# Designing a minibinder against a bacterial DUF6306 domain-containing protein

Target sequence: MIDRMQALLEAERAGVQCLAAMADGTPAGEKKDFLVFLRDDEGRFCGGLYRLIQARGGTPTDKVGAFVEKVLALPGEAERLALLIKGQAWVVRKIDEIPPAEMNPEEKAFFADMKEAHVVNIEACRKYLPAAG

Starting binder, 82 residues: MSEFYKKRALLSLLRFLVRLFVSIARYVPGAGSSEAEELVEELYEMFDKAIERIKSFNEEDIIEIFRAVVSKVIKFVEELRR

Modelled complex:
């Protein structure tokens, strides 16, 4: 469980950095507010993962996933968003890979919240993508 | 986008309520008992089930979930008072 939560924490940290940069580059308006909401949402999951790792006697890392560098190297906002969505889908898959028997009740509730939030966030993100060519 | 923010607000409200009532179960007289730990597990299970209902957002569903959580906490507190 600790190793799973560390990998997720590092991925969520990368998401926060991506969303912060994307929001900073977006003019004031509905799209910027949405990106800020997502940034804060991923920051909340970082805090939760940090606490759950500590509750298991682990020491949370200070690492940030390399995914952030890949996203920010892309030149356009649409390309960045498309790759961010793939990263969010990776998080959903990693949560789905956790055997239920490995989780205590608090962890089950946390990951159910985290997964559904990401599913809802991904669907909303897709509405800002250009139509698929 | 209004539907998106409504779904996220519902998730946040349910999370807040579960955390609040888990804290109550852990810090009232009788905390640490098998009955208190059963309530904590039940509250987390209710939250898991409620997440599936969020996909079909409905104001009456929110009210029903809220009532169910509050009813469980009231019953637990009444049993502790004796």
């Amino acid at each position: 469980m600790i190793d799973r939560m560390q990998a997720l924490l590092e991925a969520e940290r990368a998401g926060v950095q991506c969303l912060a940069a994307m929001a900073d580059g977006t003019p004031a308006g509905e799209k910027k507010d949405f990106l800020v909401f997502l940034r804060d949402d991923e920051g909340r999951f970082c805090g939760g993962l940090y606490r759950l790792i500590q509750a298991r006697g682990g020491t949370p890392t200070d690492k940030v996933g390399a995914f952030v560098e890949k996203v920010l190297a892309l030149p356009g906002e649409a390309e960045r968003l498309a790759l961010l969505i793939k990263g969010q889908a990776w998080v959903v898959r990693k949560i789905d890979e956790i055997p239920p028997a490995e989780m205590n009740p608090e962890e089950k509730a946390f990951f159910a919240d985290m997964k559904e939030a990401h599913v809802v966030n991904i669907e909303a993100c897709r509405k800002y993508l250009p139509a698929a060519g | 986008m209004s539907e998106f923010y409504k779904k996220r607000a519902l998730l946040s409200l349910l999370r807040f309520l579960v955390r609040l009532f888990v804290s109550i179960a852990r810090y009232v007289p009788g905390a640490g008992s098998s009955e208190a730990e059963e309530l904590v597990e039940e509250l987390y299970e209710m939250f898991d089930k409620a997440i599936e209902r969020i996909k079909s957002f409905n104001e009456e569903d929110i009210i029903e979930i809220f009532r169910a959580v509050v009813s469980k906490v009231i019953k637990f507190v009444e049993e502790l008072r004796r």

The target site is helical, running from an aromatic patch (Phe34, Phe37, Tyr128) past Val120 to an acidic stretch (Glu116, Asp113, Glu106) and Pro105. The binder initially meets it with helices 1 and 2. All structures and binding outcomes here are computed, not measured. Each design modifies the parent, meaning the best design so far.

## Design 1

Problem: Is the I51A variant predicted to be a poorer binder than the parent?

Solution: No, about equivalent, so the parent stays. On binder helix 2, Ile51 rests against target Ala112 and Glu116, while alanine reaches only Glu116. The larger side chain appears dispensable here.

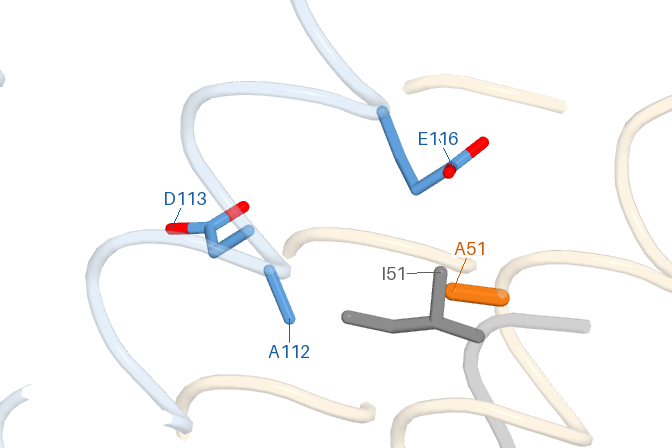
I51A beside target Ala112, Asp113 and Glu116, with the old side chain gray, the new one orange and target residues blue. The close-ups each come from a single predicted structure, whose polar contacts are dashed; the text counts only contacts that most of the models share.

## Design 2

Problem: Does R19E make the modelled binder stick better?

Solution: Yes, predicted binding improves, and this becomes the parent. Arg19, on binder helix 1, sits near another positive charge, target Arg51. Glutamate plausibly relieves that repulsion, although it has a like-charged neighbor of its own in target Glu106.

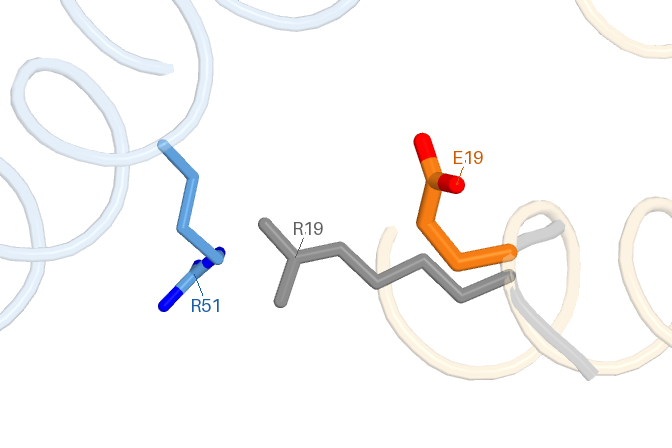
R19E with target Arg51.

## Design 3

Problem: Should Y44E be prioritized when choosing binders to make?

Solution: No, predicted binding falls, so it is dropped. Tyr44, on binder helix 2, lies against target Pro105, Glu106 and Ala109. Glutamate holds none of these contacts, and binder Arg15 loses its salt bridge to target Asp113. The ring probably supplies packing that an acid cannot.

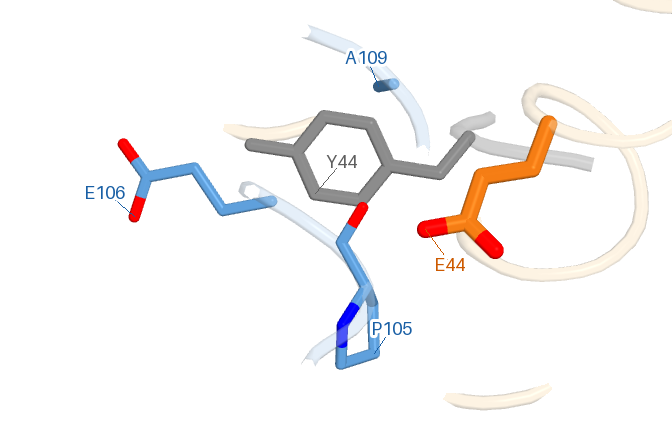
Y44E with target Pro105, Glu106 and Ala109.

## Design 4

Problem: How does V18R+A25E fare against the parent in the prediction?

Solution: It fares worse and is set aside. Neither helix 1 position makes steady target contact in the parent. Arg18 now reaches target Ala109, while Glu25 finds no partner. Binder Tyr44 loses target Pro105 and Glu106, which may outweigh gains elsewhere, including new salt bridges.

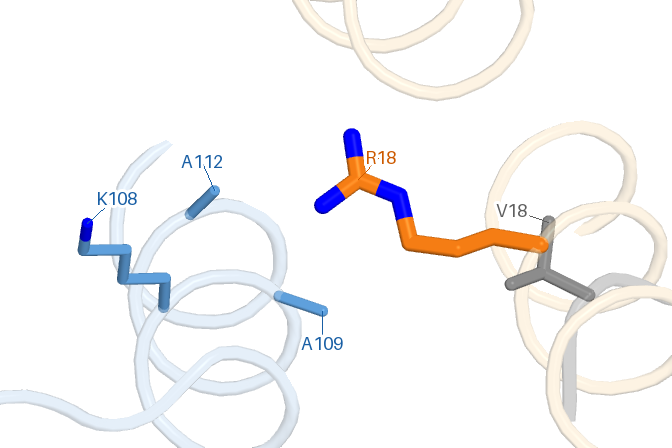
V18R with target Lys108, Ala109 and Ala112.

## Design 5

Problem: True or false: Y44R+K55R is predicted to bind less tightly than the parent.

Solution: True, so the parent stays. On binder helix 2, Arg44 hydrogen-bonds to the backbone of target Pro105 but lacks the tyrosine's contacts with Glu106 and Ala109. Arg55 adds a salt bridge to target Glu116, which Lys55 already touches, but approaches positively charged target Lys115. Lost ring packing would fit design 3, though either substitution could be responsible.

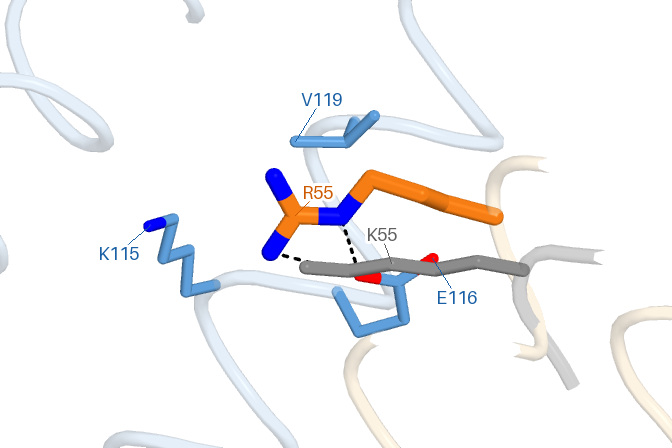
K55R with target Lys115, Glu116 and Val119.

## Design 6

Problem: Is V18R+A25E+I51A expected to be a poorer binder than the parent?

Solution: No, a better one, and all three substitutions are carried forward. Binder Arg18 now lies against target Ala109 and Ala112 and forms a salt bridge with Glu116, while binder Glu25 grazes target Pro105. Only I51A distinguishes this from design 4. Trimming position 51 vacates target Ala112, apparently making room for the arginine. A substitution that is neutral alone can therefore matter in combination.

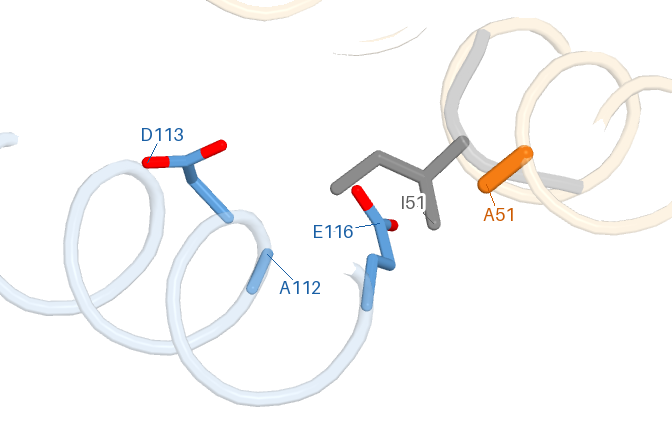
I51A with target Ala112, Asp113 and Glu116.

## Design 7

Problem: Does L14F strengthen predicted binding?

Solution: No, it makes it far worse and is dropped. Leu14, on binder helix 1, only brushes target Glu116, and phenylalanine makes no steady target contact. That hardly explains so large a loss; the ring may disturb the binder's own packing.

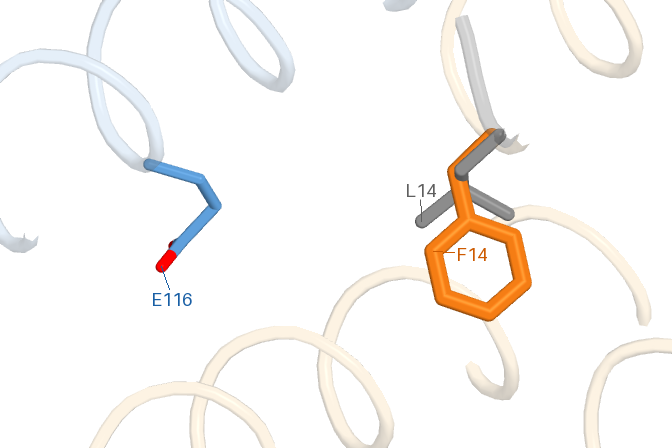
L14F with target Glu116.

## Design 8

Problem: Does Y5F deserve priority?

Solution: Not particularly: predicted binding is about unchanged, and the parent keeps Tyr5. Either ring at this helix 1 position rests on target Phe37, suggesting that the hydroxyl adds little.

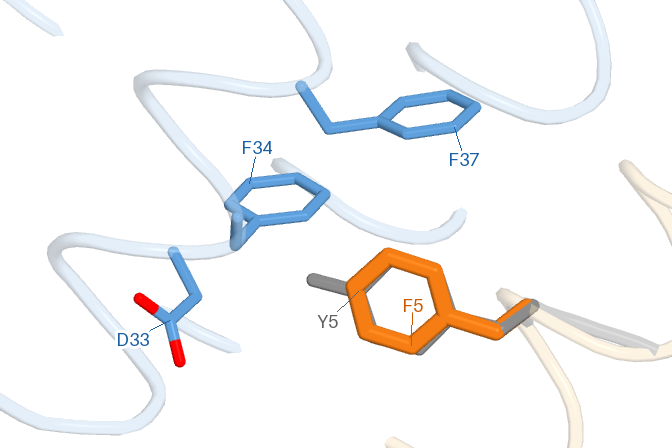
Y5F with target Asp33, Phe34 and Phe37.

## Design 9

Problem: How does M1Y+E3K+K7L compare with the parent in the model?

Solution: It fares far worse and is discarded. In the parent, the terminal Met1 nestles against target Phe34 and Tyr128, Glu3 grazes target Lys127, and Lys7 touches target Val120 and pairs with Glu123. Leucine cannot form that salt bridge, but the variant has no reliable docked position, so the cause remains open.

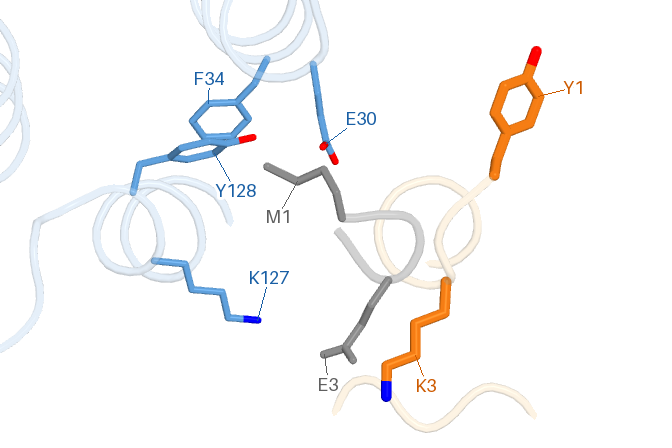
M1Y+E3K laid onto the parent's pose, with target Glu30, Phe34, Lys127 and Tyr128.

## Design 10

Problem: True or false: F4L+K7E has weaker predicted binding than the parent.

Solution: True, far weaker, so it is dropped. The parent's Phe4, on helix 1, sits among target Phe34, Phe37, Val120, Asn121 and Ala124. Leucine may underfill this pocket, and Glu7 would face target Glu123 with a like charge. The model cannot place the variant confidently, and the two effects are not separable.

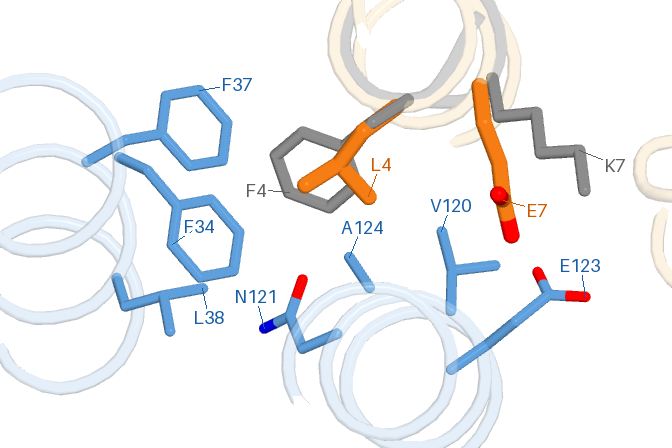
F4L+K7E laid onto the parent's pose, with target residues including Phe34, Phe37, Val120 and Glu123.

## Design 11

Problem: Is R15Y predicted to be a poorer binder than the parent?

Solution: Yes, far poorer, with no dependable pose, so Arg15 stays. On binder helix 1, it lies against target Arg44 and Asp113. Despite the like charge of Arg44, a flexible, positive side chain seems to suit this spot better than a neutral ring, probably because of the aspartate.

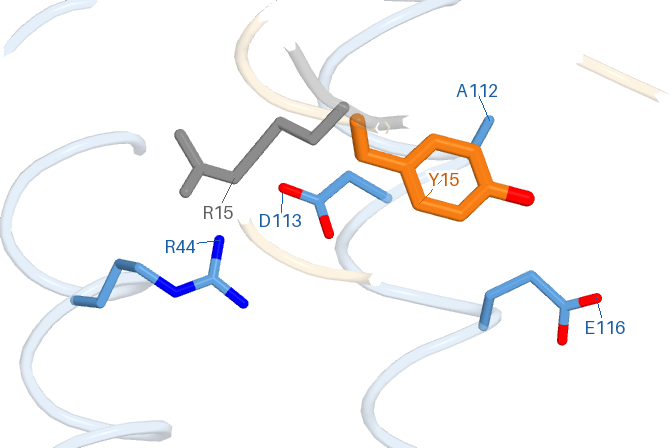
R15Y with target Arg44, Ala112, Asp113 and Glu116.

## Design 12

Problem: Does V22A+K55I help the modelled binder hold the target?

Solution: Yes, predicted binding improves, giving a new parent. On binder helix 1, Ala22 keeps the valine's contact with target Pro105 but releases Glu106. On helix 2, Ile55 takes over from lysine against target Val119, a natural hydrophobic match. Binder Glu25 also settles onto target Pro105, and binder Tyr44 reaches target Lys108. Either substitution, or both, may supply the gain.

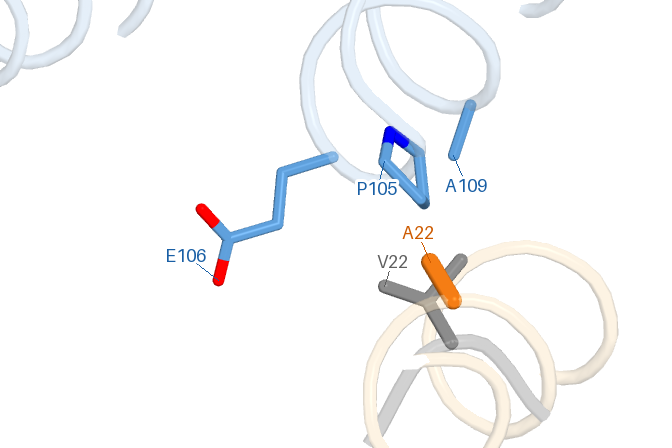
V22A with target Pro105, Glu106 and Ala109.

## Design 13

Problem: Should F4W+Y5K+R15Y be prioritized?

Solution: No, predicted binding falls sharply, and the parent stays. Along binder helix 1, Trp4 retains target Phe34, Phe37 and Ala124 but loses Val120 and Asn121. Lys5 gives up target Phe37. Tyr15 touches target Ala109 and Asp113, without the salt bridge that Arg15 makes to Asp113 in this parent. R15Y is already damaging alone in design 11, so the cost of the other two is uncertain.

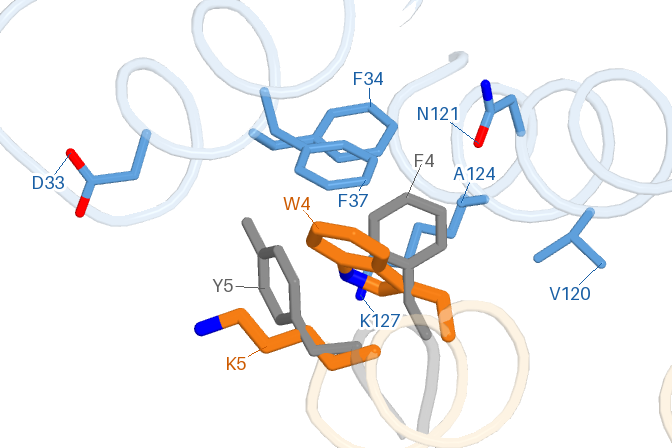
F4W+Y5K with target residues including Phe34, Phe37, Val120, Asn121 and Ala124.

## Design 14

Problem: How does V73I fare against the parent in the prediction?

Solution: It fares better and is carried forward. Neither valine nor isoleucine at this position on binder helix 3 makes steady target contact, so the interface offers no explanation. The extra carbon might improve packing within the binder.

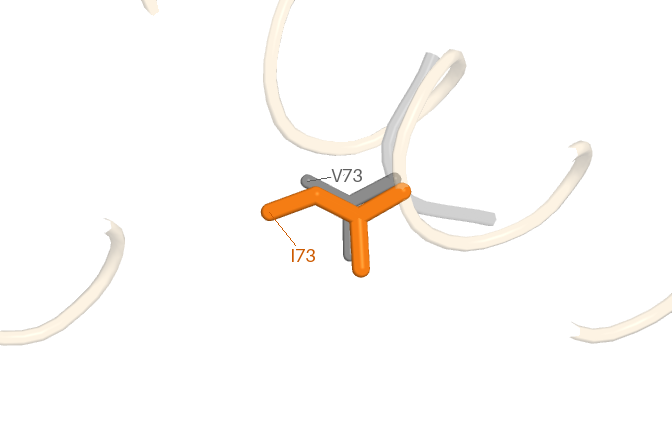
V73I, with no target residue close enough to draw.

## Design 15

Problem: True or false: R18V+E19I+A22D is expected to bind less tightly than the parent.

Solution: True, much less tightly, so it is discarded. On binder helix 1, valine cannot reproduce the salt bridge from Arg18 to target Glu116. Ile19 replaces a glutamate that only skims target Ala109, and Asp22 would put a charge by target Pro105, near acidic Glu106. With no trustworthy pose for the variant, these remain possible causes only.

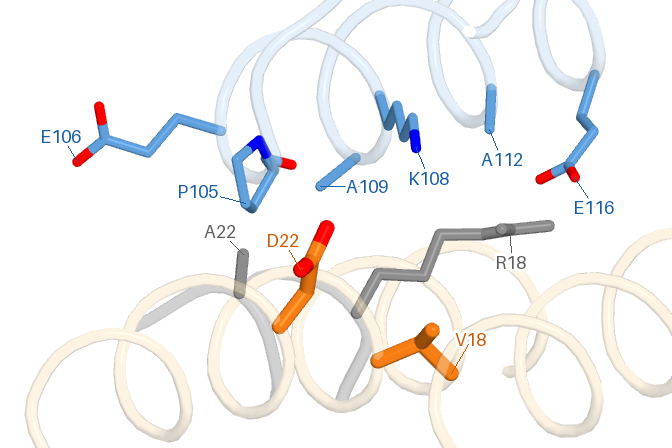
R18V+A22D laid onto the parent's pose, with target residues including Pro105, Glu106, Ala109, Ala112 and Glu116.

## Design 16

Problem: Is R26A+F76L predicted to be a poorer binder than the parent?

Solution: No, a better one, and it becomes the parent. On binder helix 1, Ala26 gives up the arginine's salt bridge to target Glu106, while position 76 on helix 3 has no steady target contact before or after. Elsewhere, binder Met1 gains target Ala124, and binder Asp48 no longer sits close to like-charged target Glu116. These shifts may help, but neither substitution can be credited alone.

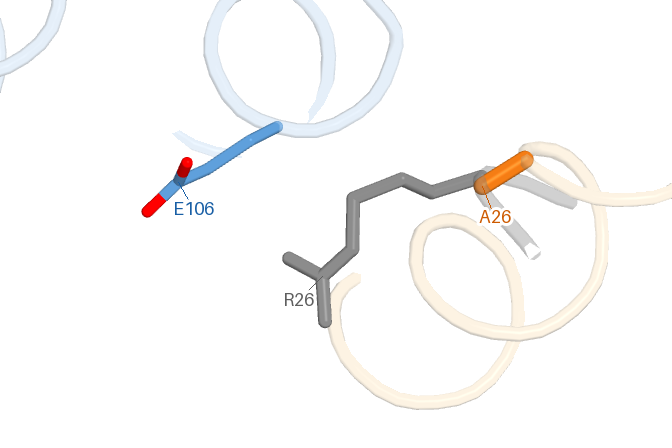
R26A with target Glu106.

## Design 17

Problem: Does E52K+S71P improve predicted binding?

Solution: No, it makes it worse and is dropped. Binder positions 52 (helix 2) and 71 (helix 3) lack steady target contacts in both designs, leaving the loss unexplained at the interface. Proline often disrupts helices, although the charge reversal could also matter.

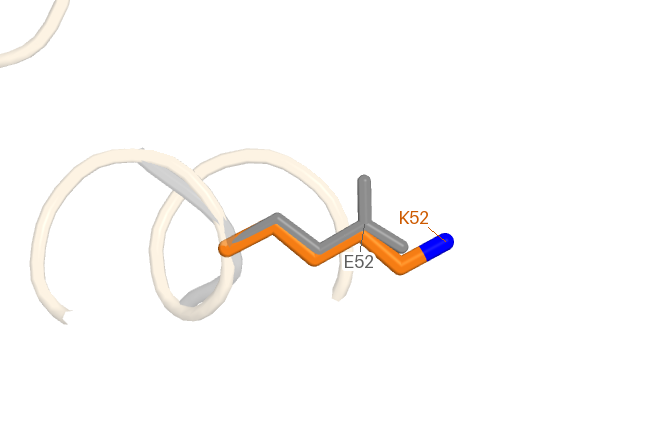
E52K, with no target residue close enough to draw.

## What this target wants from a binder

The best design overall is design 16, which carries V18R+R19E+A22 in place of Val22, together with A25E+R26A+I51A+K55I+V73I+F76L. It is predicted to bind far better than the starting binder, with a confidently modelled interface.

Final sequence: MSEFYKKRALLSLLRFLRELFASIEAYVPGAGSSEAEELVEELYEMFDKAAERIISFNEEDIIEIFRAVVSKIIKLVEELRR

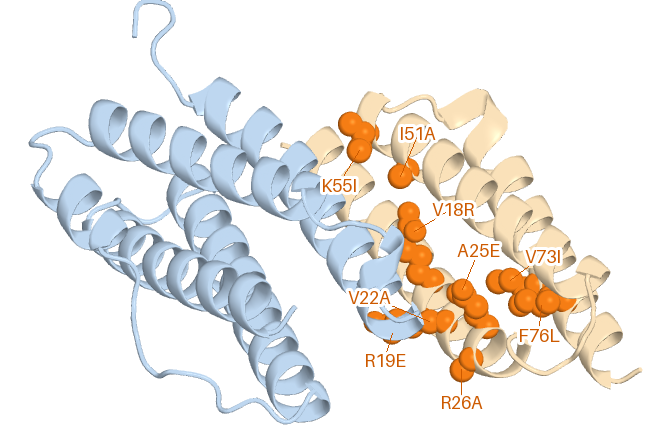
The final complex, with the target pale blue, the binder pale orange and side chains that differ from the start as orange spheres.

The predictions favor a binder whose helix 1 carries most of the interface. At the target's aromatic patch, they favor keeping binder Met1 and Phe4, with either tyrosine or phenylalanine at position 5. Binder Arg8 and Leu11 also hold steady contacts, with target Asp41 and Val120 respectively, though neither is tested by substitution.

Along the target's acidic residues, the favored designs place binder Lys7 at Glu123, Arg15 beside Asp113 and Arg18 at Glu116, with a small Ala51 apparently leaving room for Arg18. They also have glutamate rather than arginine at binder position 19, a small Ala22 against target Pro105, the Tyr44 ring nearby, and hydrophobic Ile55 on target Val119.

The predictions argue against aromatic rings at binder positions 14 and 15, charged replacements for Tyr44, and the Arg18 and Glu25 pair while bulky Ile51 remains. Combinations that replace Phe4, Lys7 or Arg18, or put proline into helix 3, also fare poorly, although their individual effects are unresolved.